A lone arginine stood among the aspartates and glutamates of the binding site on the target, a bacterial rhodanese-related sulfurtransferase. It lay on a strand that also carried exposed isoleucines, beside a helical surface with both acidic and nonpolar side chains. A nanobody against this site was mutated step by step, each design being compared with the best so far, called the template. All structures and effects on binding were computed rather than measured, and may be mistaken.

Target sequence: MNIQKLSEWYLKQCDGDWEHSFGVKIDTLDNPGWSVSIDLKETDLESLIFETIDIERDAANWVFCKVEECRFQGACGPQNIDELLAIFIAWSDSC

Starting nanobody, numbered sequentially along its chain: QLQLVETGGGLVKPGGSLRLSCVVSGFTLSSLEMAWVRQAPGKELEWVSSILSISGYTYYEDSVKGRFTISTDNAKNTLYLQMSSLKPEDTAVYYCARRPPGSVGMDYWGQGTQVTVSS

Predicted structure:
Amino acid sequence: MNIQKLSEWYLKQCDGDWEHSFGVKIDTLDNPGWSVSIDLKETDLESLIFETIDIERDAANWVFCKVEECRFQGACGPQNIDELLAIFIAWSDSC
Amino acid sequence: QLQLVETGGGLVKPGGSLRLSCVVSGFTLSSLEMAWVRQAPGKELEWVSSILSISGYTYYEDSVKGRFTISTDNAKNTLYLQMSSLKPEDTAVYYCARRPPGSVGMDYWGQGTQVTVSS
Repeated sequence: MNIQKLSEWYLKQCDGDWEHSFGVKIDTLDNPGWSVSIDLKETDLESLIFETIDIERDAANWVFCKVEECRFQGACGPQNIDELLAIFIAWSDSC
Repeated sequence: QLQLVETGGGLVKPGGSLRLSCVVSGFTLSSLEMAWVRQAPGKELEWVSSILSISGYTYYEDSVKGRFTISTDNAKNTLYLQMSSLKPEDTAVYYCARRPPGSVGMDYWGQGTQVTVSS
């Protein structure tokens, strides 16, 4: 499950300082769906290029991810949260 | 100079297996959704399977679930469809295709490879 990998990534950023200003937010959307916001400032990902992903398979099956203003910003359909996290994890492992 | 080239089709008996390959050039697979689409004689195009390589997520049309496996080899810029337990109703021309960002449809297609399942 990619939530465990996200937890491991988050723990790696926690140095006694980063986690007091930055973090990860996961919310539901009224589309319906999910949003994920991950702070990248002061991480190894801060300056790493991310190619925007915009996949629409149908009204309930979609994933959108971009990096803007030192933040990974993702949104997806109601059953796509693990896929959205997989995209982030794969990108984070590329550095 | 975008190009998609399918290979691996042929004649096979029911219950048999084939692996289709699609070599792409002019773009890389990782951040784009790739798909296999088929057209049986006299029928409309039917989506078969999709993969988004960066996520590792795969999707299948119900009639092929458990029998077909889509995959990529990003180092070879190649998309695969492993087909097993083949049935006569799988007889079709199989195309690989690319889904552009923000679109439900496909923008580039290969020329197709014929799969014939017959006793």

In the starting model, the binder's CDR1 set S31 against target E51 and I53, while E33 lay on target I55 and formed a salt bridge with the arginine, R57. In CDR2, L52 and I54 covered the target's isoleucines, and S55, Y57 and Y59 made hydrogen bonds to its helical acids. In CDR3, G102 paired backbone to backbone with target D54, and V104 rested on target E56.

## Design 1: Y57R

With Y57R in CDR2, predicted binding was far weaker than for the starting nanobody. The tyrosine had hydrogen-bonded to target D82 and lain against D82 and E83. Arginine might seem a natural partner for these acids, but the mutant could not be placed reliably, suggesting that charge was no substitute for the phenolic ring.

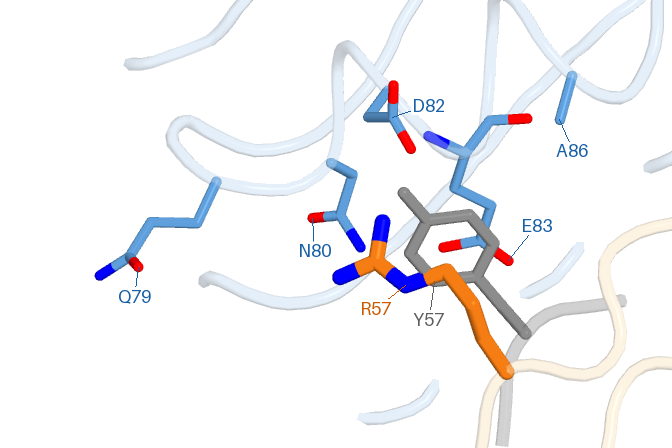
Binder mutation Y57R, with the old side chain in gray, the new one in orange, and target residues including D82 and E83 in blue. These views use one predicted model apiece and draw its polar contacts as dashes; the description keeps to bonds found in a majority of the models.

## Design 2: S55A

S55A, also in CDR2, ranked lower than the template. Serine had hydrogen-bonded to target E83 and touched I87, whereas alanine met only A86. Neighbouring contacts shifted too, with target I87 passing from binder I54 to L52. The new contacts apparently did not repay the loss of the hydroxyl.

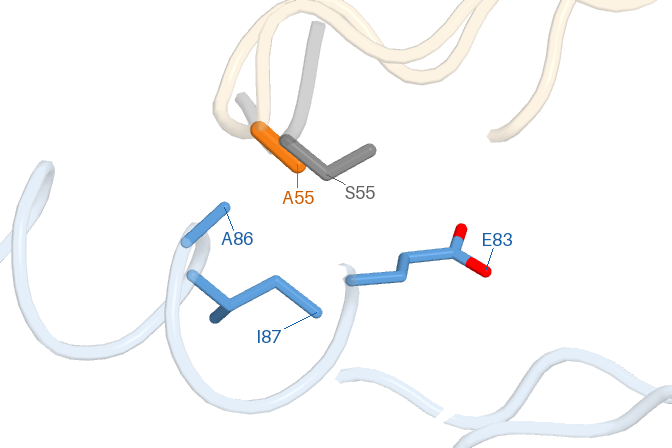
Binder mutation S55A beside target E83, A86 and I87.

## Design 3: S31T and V104R

Together, S31T in CDR1 and V104R in CDR3 came out ahead in the prediction. Threonine kept serine's contact with target I53 and added a hydrogen bond to E51. Where valine had merely rested on target E56, arginine formed a salt bridge with it and reached D58, a plausible match for this acidic stretch. Neither mutation was tested alone, so the credit could not be divided. Both were carried forward in the new template.

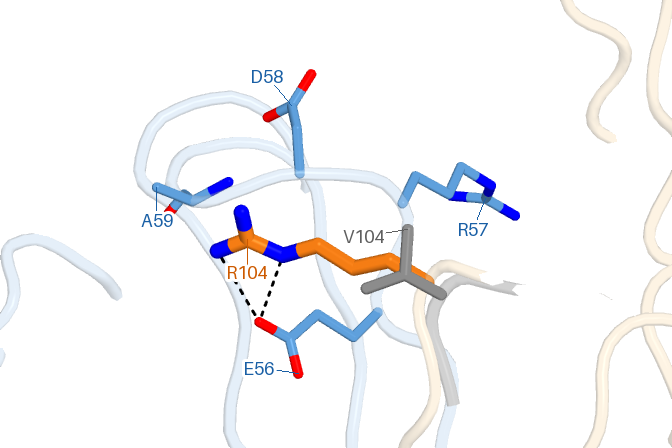
Binder mutation V104R with target E56, R57, D58 and A59.

## Design 4: T31N

T31N left predicted binding about level, and the template was retained. Like threonine, asparagine lay against target I53 and hydrogen-bonded to E51, in its case through the target's backbone. The two polar arrangements seemed interchangeable.

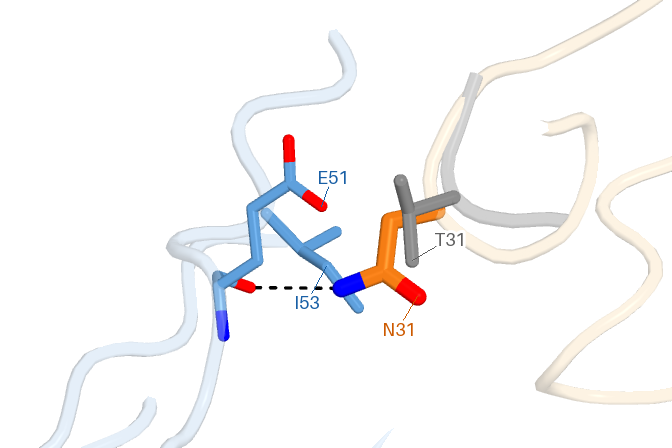
Binder mutation T31N near target E51 and I53.

## Design 5: I54V and R99E

The pairing of I54V in CDR2 with R99E in CDR3 scored below the template. Binder I54 had spanned target I53 and I87, which the shorter valine only grazed. Binder R99 had leaned on target R57, while the glutamate just brushed target E56, and binder R104 lost its salt bridge to that acid. Looser packing, added negative charge near an acidic surface, or both could have been responsible.

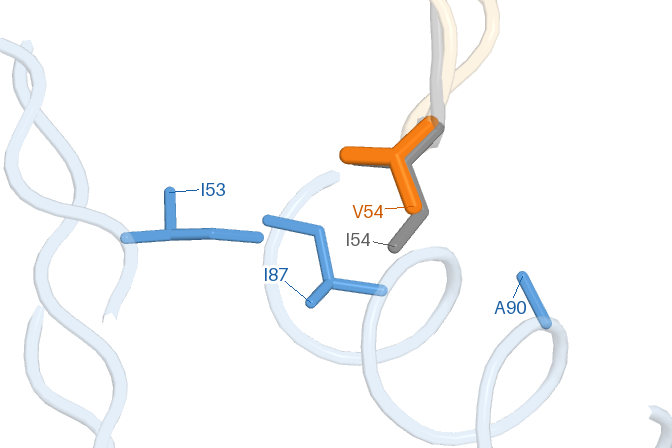
Binder mutation I54V among target I53, I87 and A90.

## Design 6: Y59R

Predicted binding was weaker after Y59R in CDR2. The tyrosine had contacted target R57 and N61 and hydrogen-bonded to E83. Arginine gave up that bond and put its positive charge close to target R57, probably at an electrostatic cost. Binder Y57 also parted from target D82, and binder I54 from target I87.

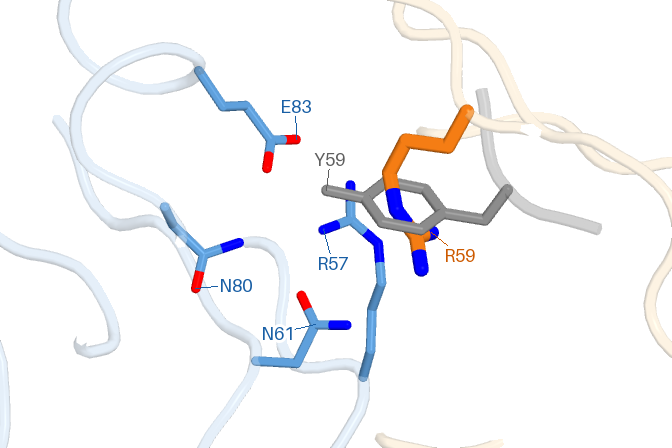
Binder mutation Y59R with target R57, N61, N80 and E83.

## Design 7: Y57R

Y57R, now made in the template carrying T31 and R104, ranked far lower. Removing the ring that lay on target D82 and E83, along with its hydrogen bond to D82, again left no dependable model of the complex. The preference for tyrosine thus held in both backgrounds.

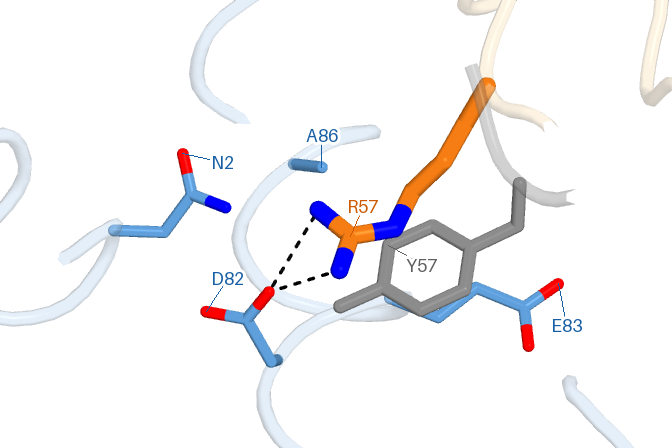
Binder mutation Y57R with target N2, D82, E83 and A86.

## Design 8: T31I

The T31I design ranked alongside the template and was not adopted. Isoleucine touched target E51 and I53 but could not supply threonine's hydrogen bond to E51. Either that bond contributed little, or the larger nonpolar surface made up for it.

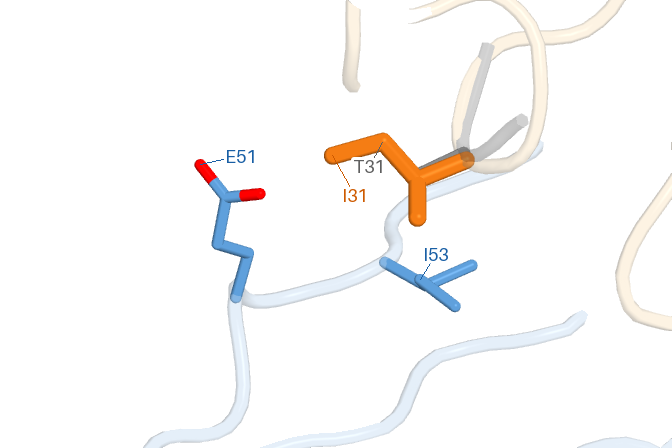
Binder mutation T31I beside target E51 and I53.

## Design 9: L52I

L52I in CDR2 came out far behind in the prediction. Both isomers contacted target I55, but their surroundings differed. Binder T31 lost its hydrogen bond to target E51, and binder E33 and I54 lost contact with target I55 and I53 respectively, while CDR2 gained contacts with the helical E83 and A86. Moving the branch point closer to the backbone may have tilted the binder away from the strand.

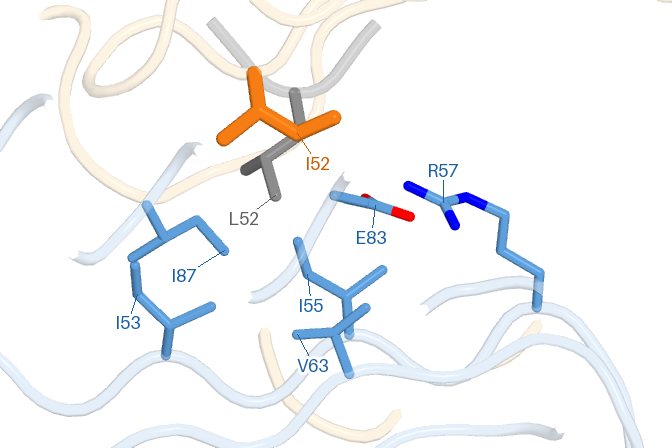
Binder mutation L52I with target residues including I53, I55 and I87.

## Design 10: T31S and P101S

Combining T31S with P101S in CDR3 weakened predicted binding. Serine at binder position 31 preserved the hydrogen bond to target E51 and the contact with I53, and position 101 only skimmed target D54 before and after. These contacts did not explain the decline, and neither mutation could be singled out.

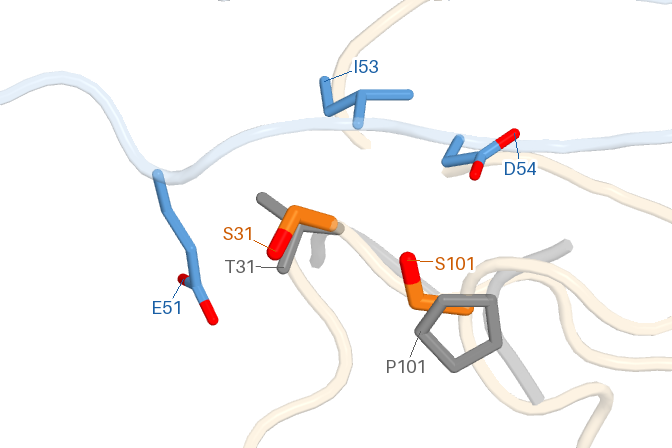
Binder mutations T31S and P101S with target E51, I53 and D54.

## Design 11: T31P

T31P scored below the template. Proline still touched target E51, but without threonine's hydrogen bond or its contact with I53. Farther away, binder S55 let go of target E83, although binder Y57 gained contact with target A86 and Y59 a hydrogen bond to target N80. Proline's constrained backbone may have altered how the nanobody sat.

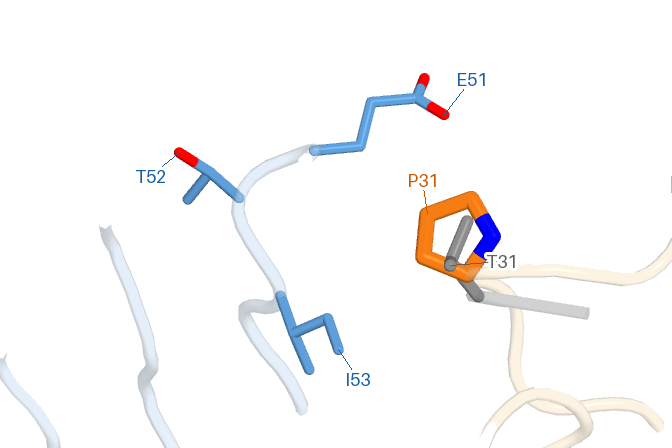
Binder mutation T31P near target E51, T52 and I53.

## Design 12: Y59F

Y59F made predicted binding far weaker. Phenylalanine stayed against target R57 but, lacking the hydroxyl, lost the hydrogen bond to E83 and also the contact with N61. Binder S55 lost its own bond to E83, and binder E33 and I54 came off target I55 and I87 respectively. The tyrosine hydroxyl therefore appeared to help hold the wider interface in register.

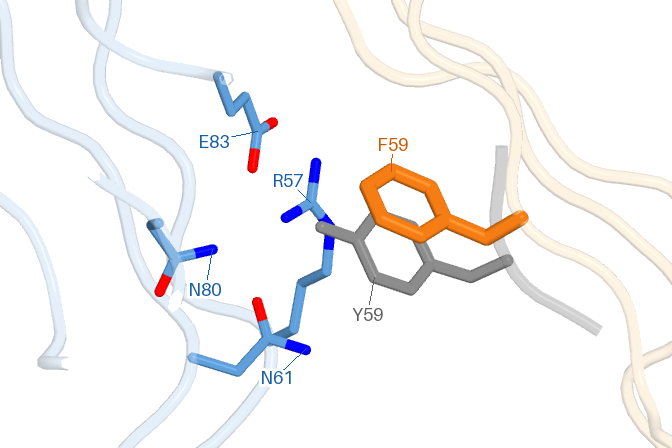
Binder mutation Y59F among target R57, N61, N80 and E83.

## Design 13: S55Y

The S55Y design fell far below the template in the ranking. Serine had fitted against target E83 and I87 while hydrogen-bonding to the glutamate, and with tyrosine no trustworthy binding arrangement emerged. Tyrosine also has a hydroxyl, but its ring was probably too bulky so close to the helix.

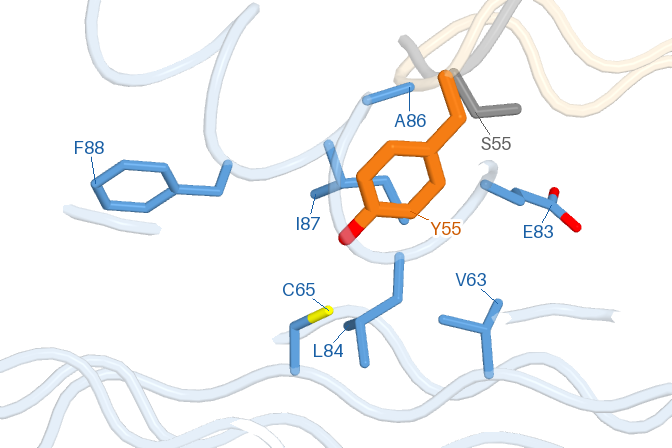
Binder mutation S55Y laid onto the template's pose, with target residues including E83, A86 and I87.

## Design 14: P100A

With P100A in CDR3, predicted binding was far stronger. Neither proline nor alanine made a lasting contact with the target, so direct interactions did not account for the gain. Replacing proline frees the backbone, which may have let the loop seat its other residues more comfortably. This design became the template.

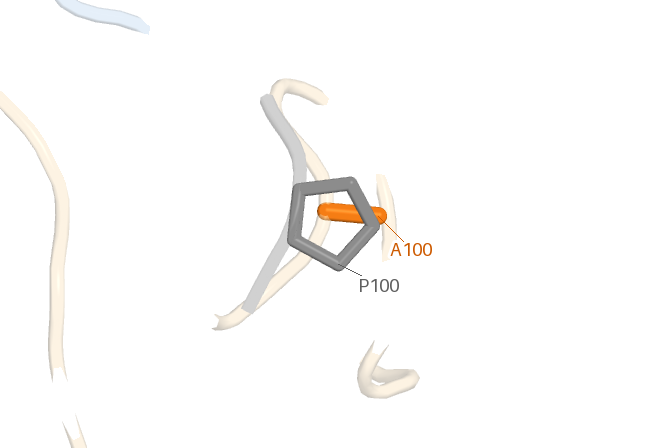
Binder mutation P100A, with no target residue near enough to be drawn.

## Design 15: L52W

L52W scored far below the new template. Leucine had rested on target I55, whereas the tryptophan design could not be positioned with any certainty. The large indole presumably did not fit. Taken with L52I, this suggested that the position depended on leucine's shape as well as its hydrophobicity.

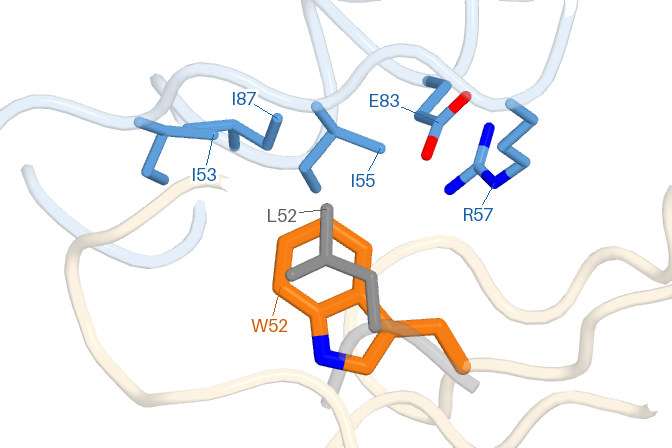
Binder mutation L52W with target I53, I55, R57, E83 and I87.

## Design 16: E33Y

After E33Y in CDR1, the design came out far behind in the prediction. Glutamate had lain across target I55 and R57 and formed a salt bridge with the arginine, while tyrosine yielded no convincing complex. The lost charge pair was a likely cause, though the ring's bulk could also have contributed.

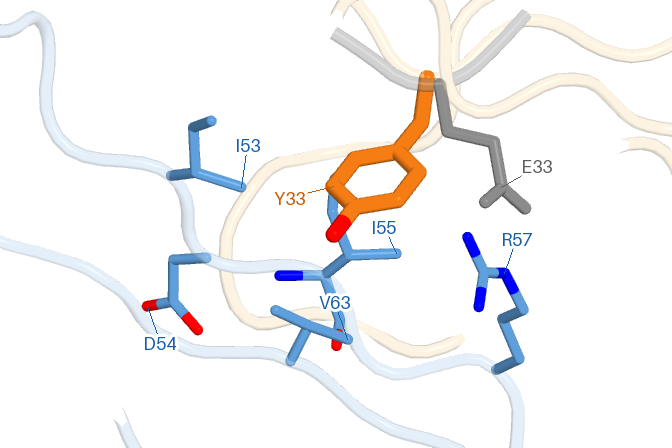
Binder mutation E33Y laid onto the template's pose, with target residues including I55 and R57.

## Design 17: S103H

S103H in CDR3 made no appreciable difference to predicted binding and was not kept. Serine and histidine each made only glancing contact with target E56, so the position seemed to lie at the rim, with room for a larger side chain.

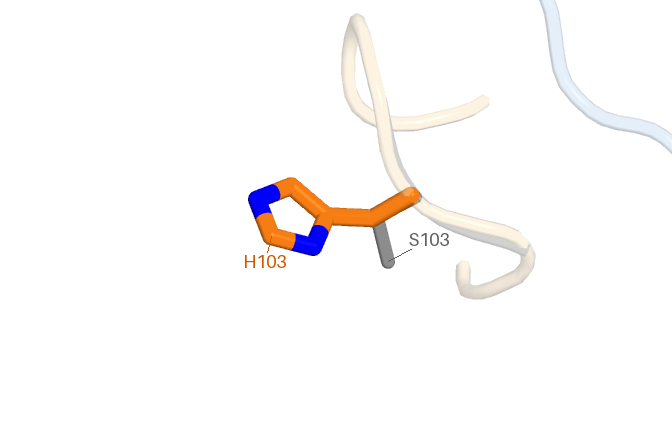
Binder mutation S103H, with no target residue close enough to appear.

## Design 18: Y59I

Y59I ranked lower than the template, in which the tyrosine hydrogen-bonded to both target R57 and E83. Isoleucine, shorter and nonpolar, scarcely reached those residues or N80. As with arginine and phenylalanine at this position, the decline was consistent with losing the bond to E83, although the contacts did not reveal why phenylalanine had cost the most.

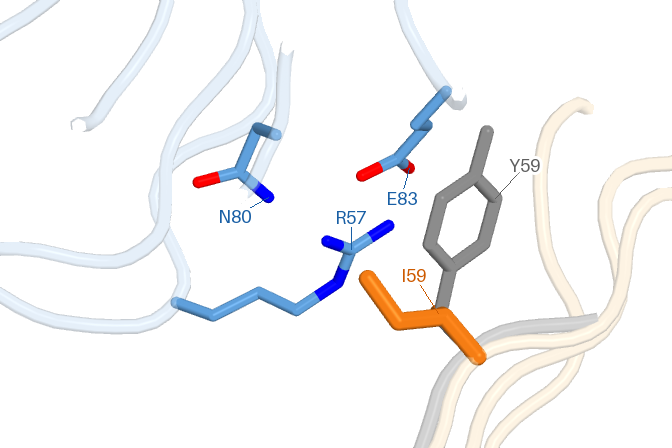
Binder mutation Y59I, with the old binder laid onto the new pose beside target R57, N80 and E83.

## The resulting nanobody

The best design overall was design 14, which carried S31T, P100A and V104R. It ranked far higher than the starting nanobody, and its interface was modelled with confidence.

Final sequence: QLQLVETGGGLVKPGGSLRLSCVVSGFTLSTLEMAWVRQAPGKELEWVSSILSISGYTYYEDSVKGRFTISTDNAKNTLYLQMSSLKPEDTAVYYCARRAPGSRGMDYWGQGTQVTVSS

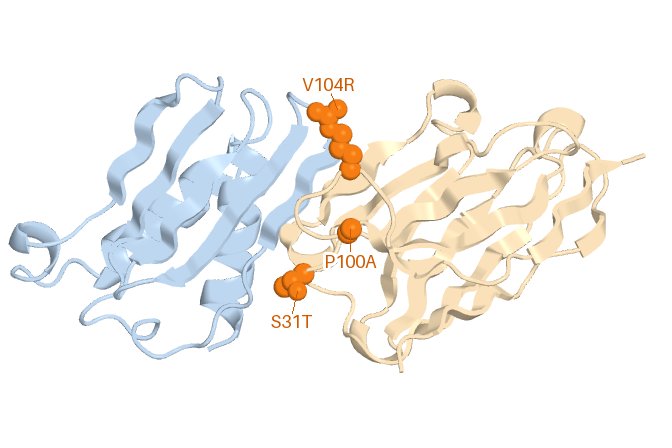
The whole final complex, with the target in pale blue, the binder in pale orange, and side chains that differ from the start as orange spheres.

## What the target asked of a binder

The predictions favored a precise polar network around target R57, D82 and E83. On the binder, this meant glutamate at 33 to pair with the arginine, a small hydroxyl-bearing serine at 55 and a tyrosine at 59 to bond with E83, and a tyrosine at 57 to bond with D82. Alongside it, binder L52 fitted target I55, and binder I54 spanned target I53 and I87, though I54 was never varied alone.

In CDR3, the favored design kept G102 paired with the backbone of target D54, had alanine in place of proline at 100, and offered R104 to target E56 and D58, a mutation assessed only together with S31T. Binder position 31 accepted threonine, asparagine or isoleucine about equally, and 103 accepted serine or histidine.

The predictions disfavored large aromatics at binder positions 33, 52 and 55, isoleucine at 52, proline at 31, and removal of the hydroxyl at 55 or 59. They also disfavored arginine at binder positions 57 and 59: acidic as the site was, positive charge did not replace a well-placed tyrosine.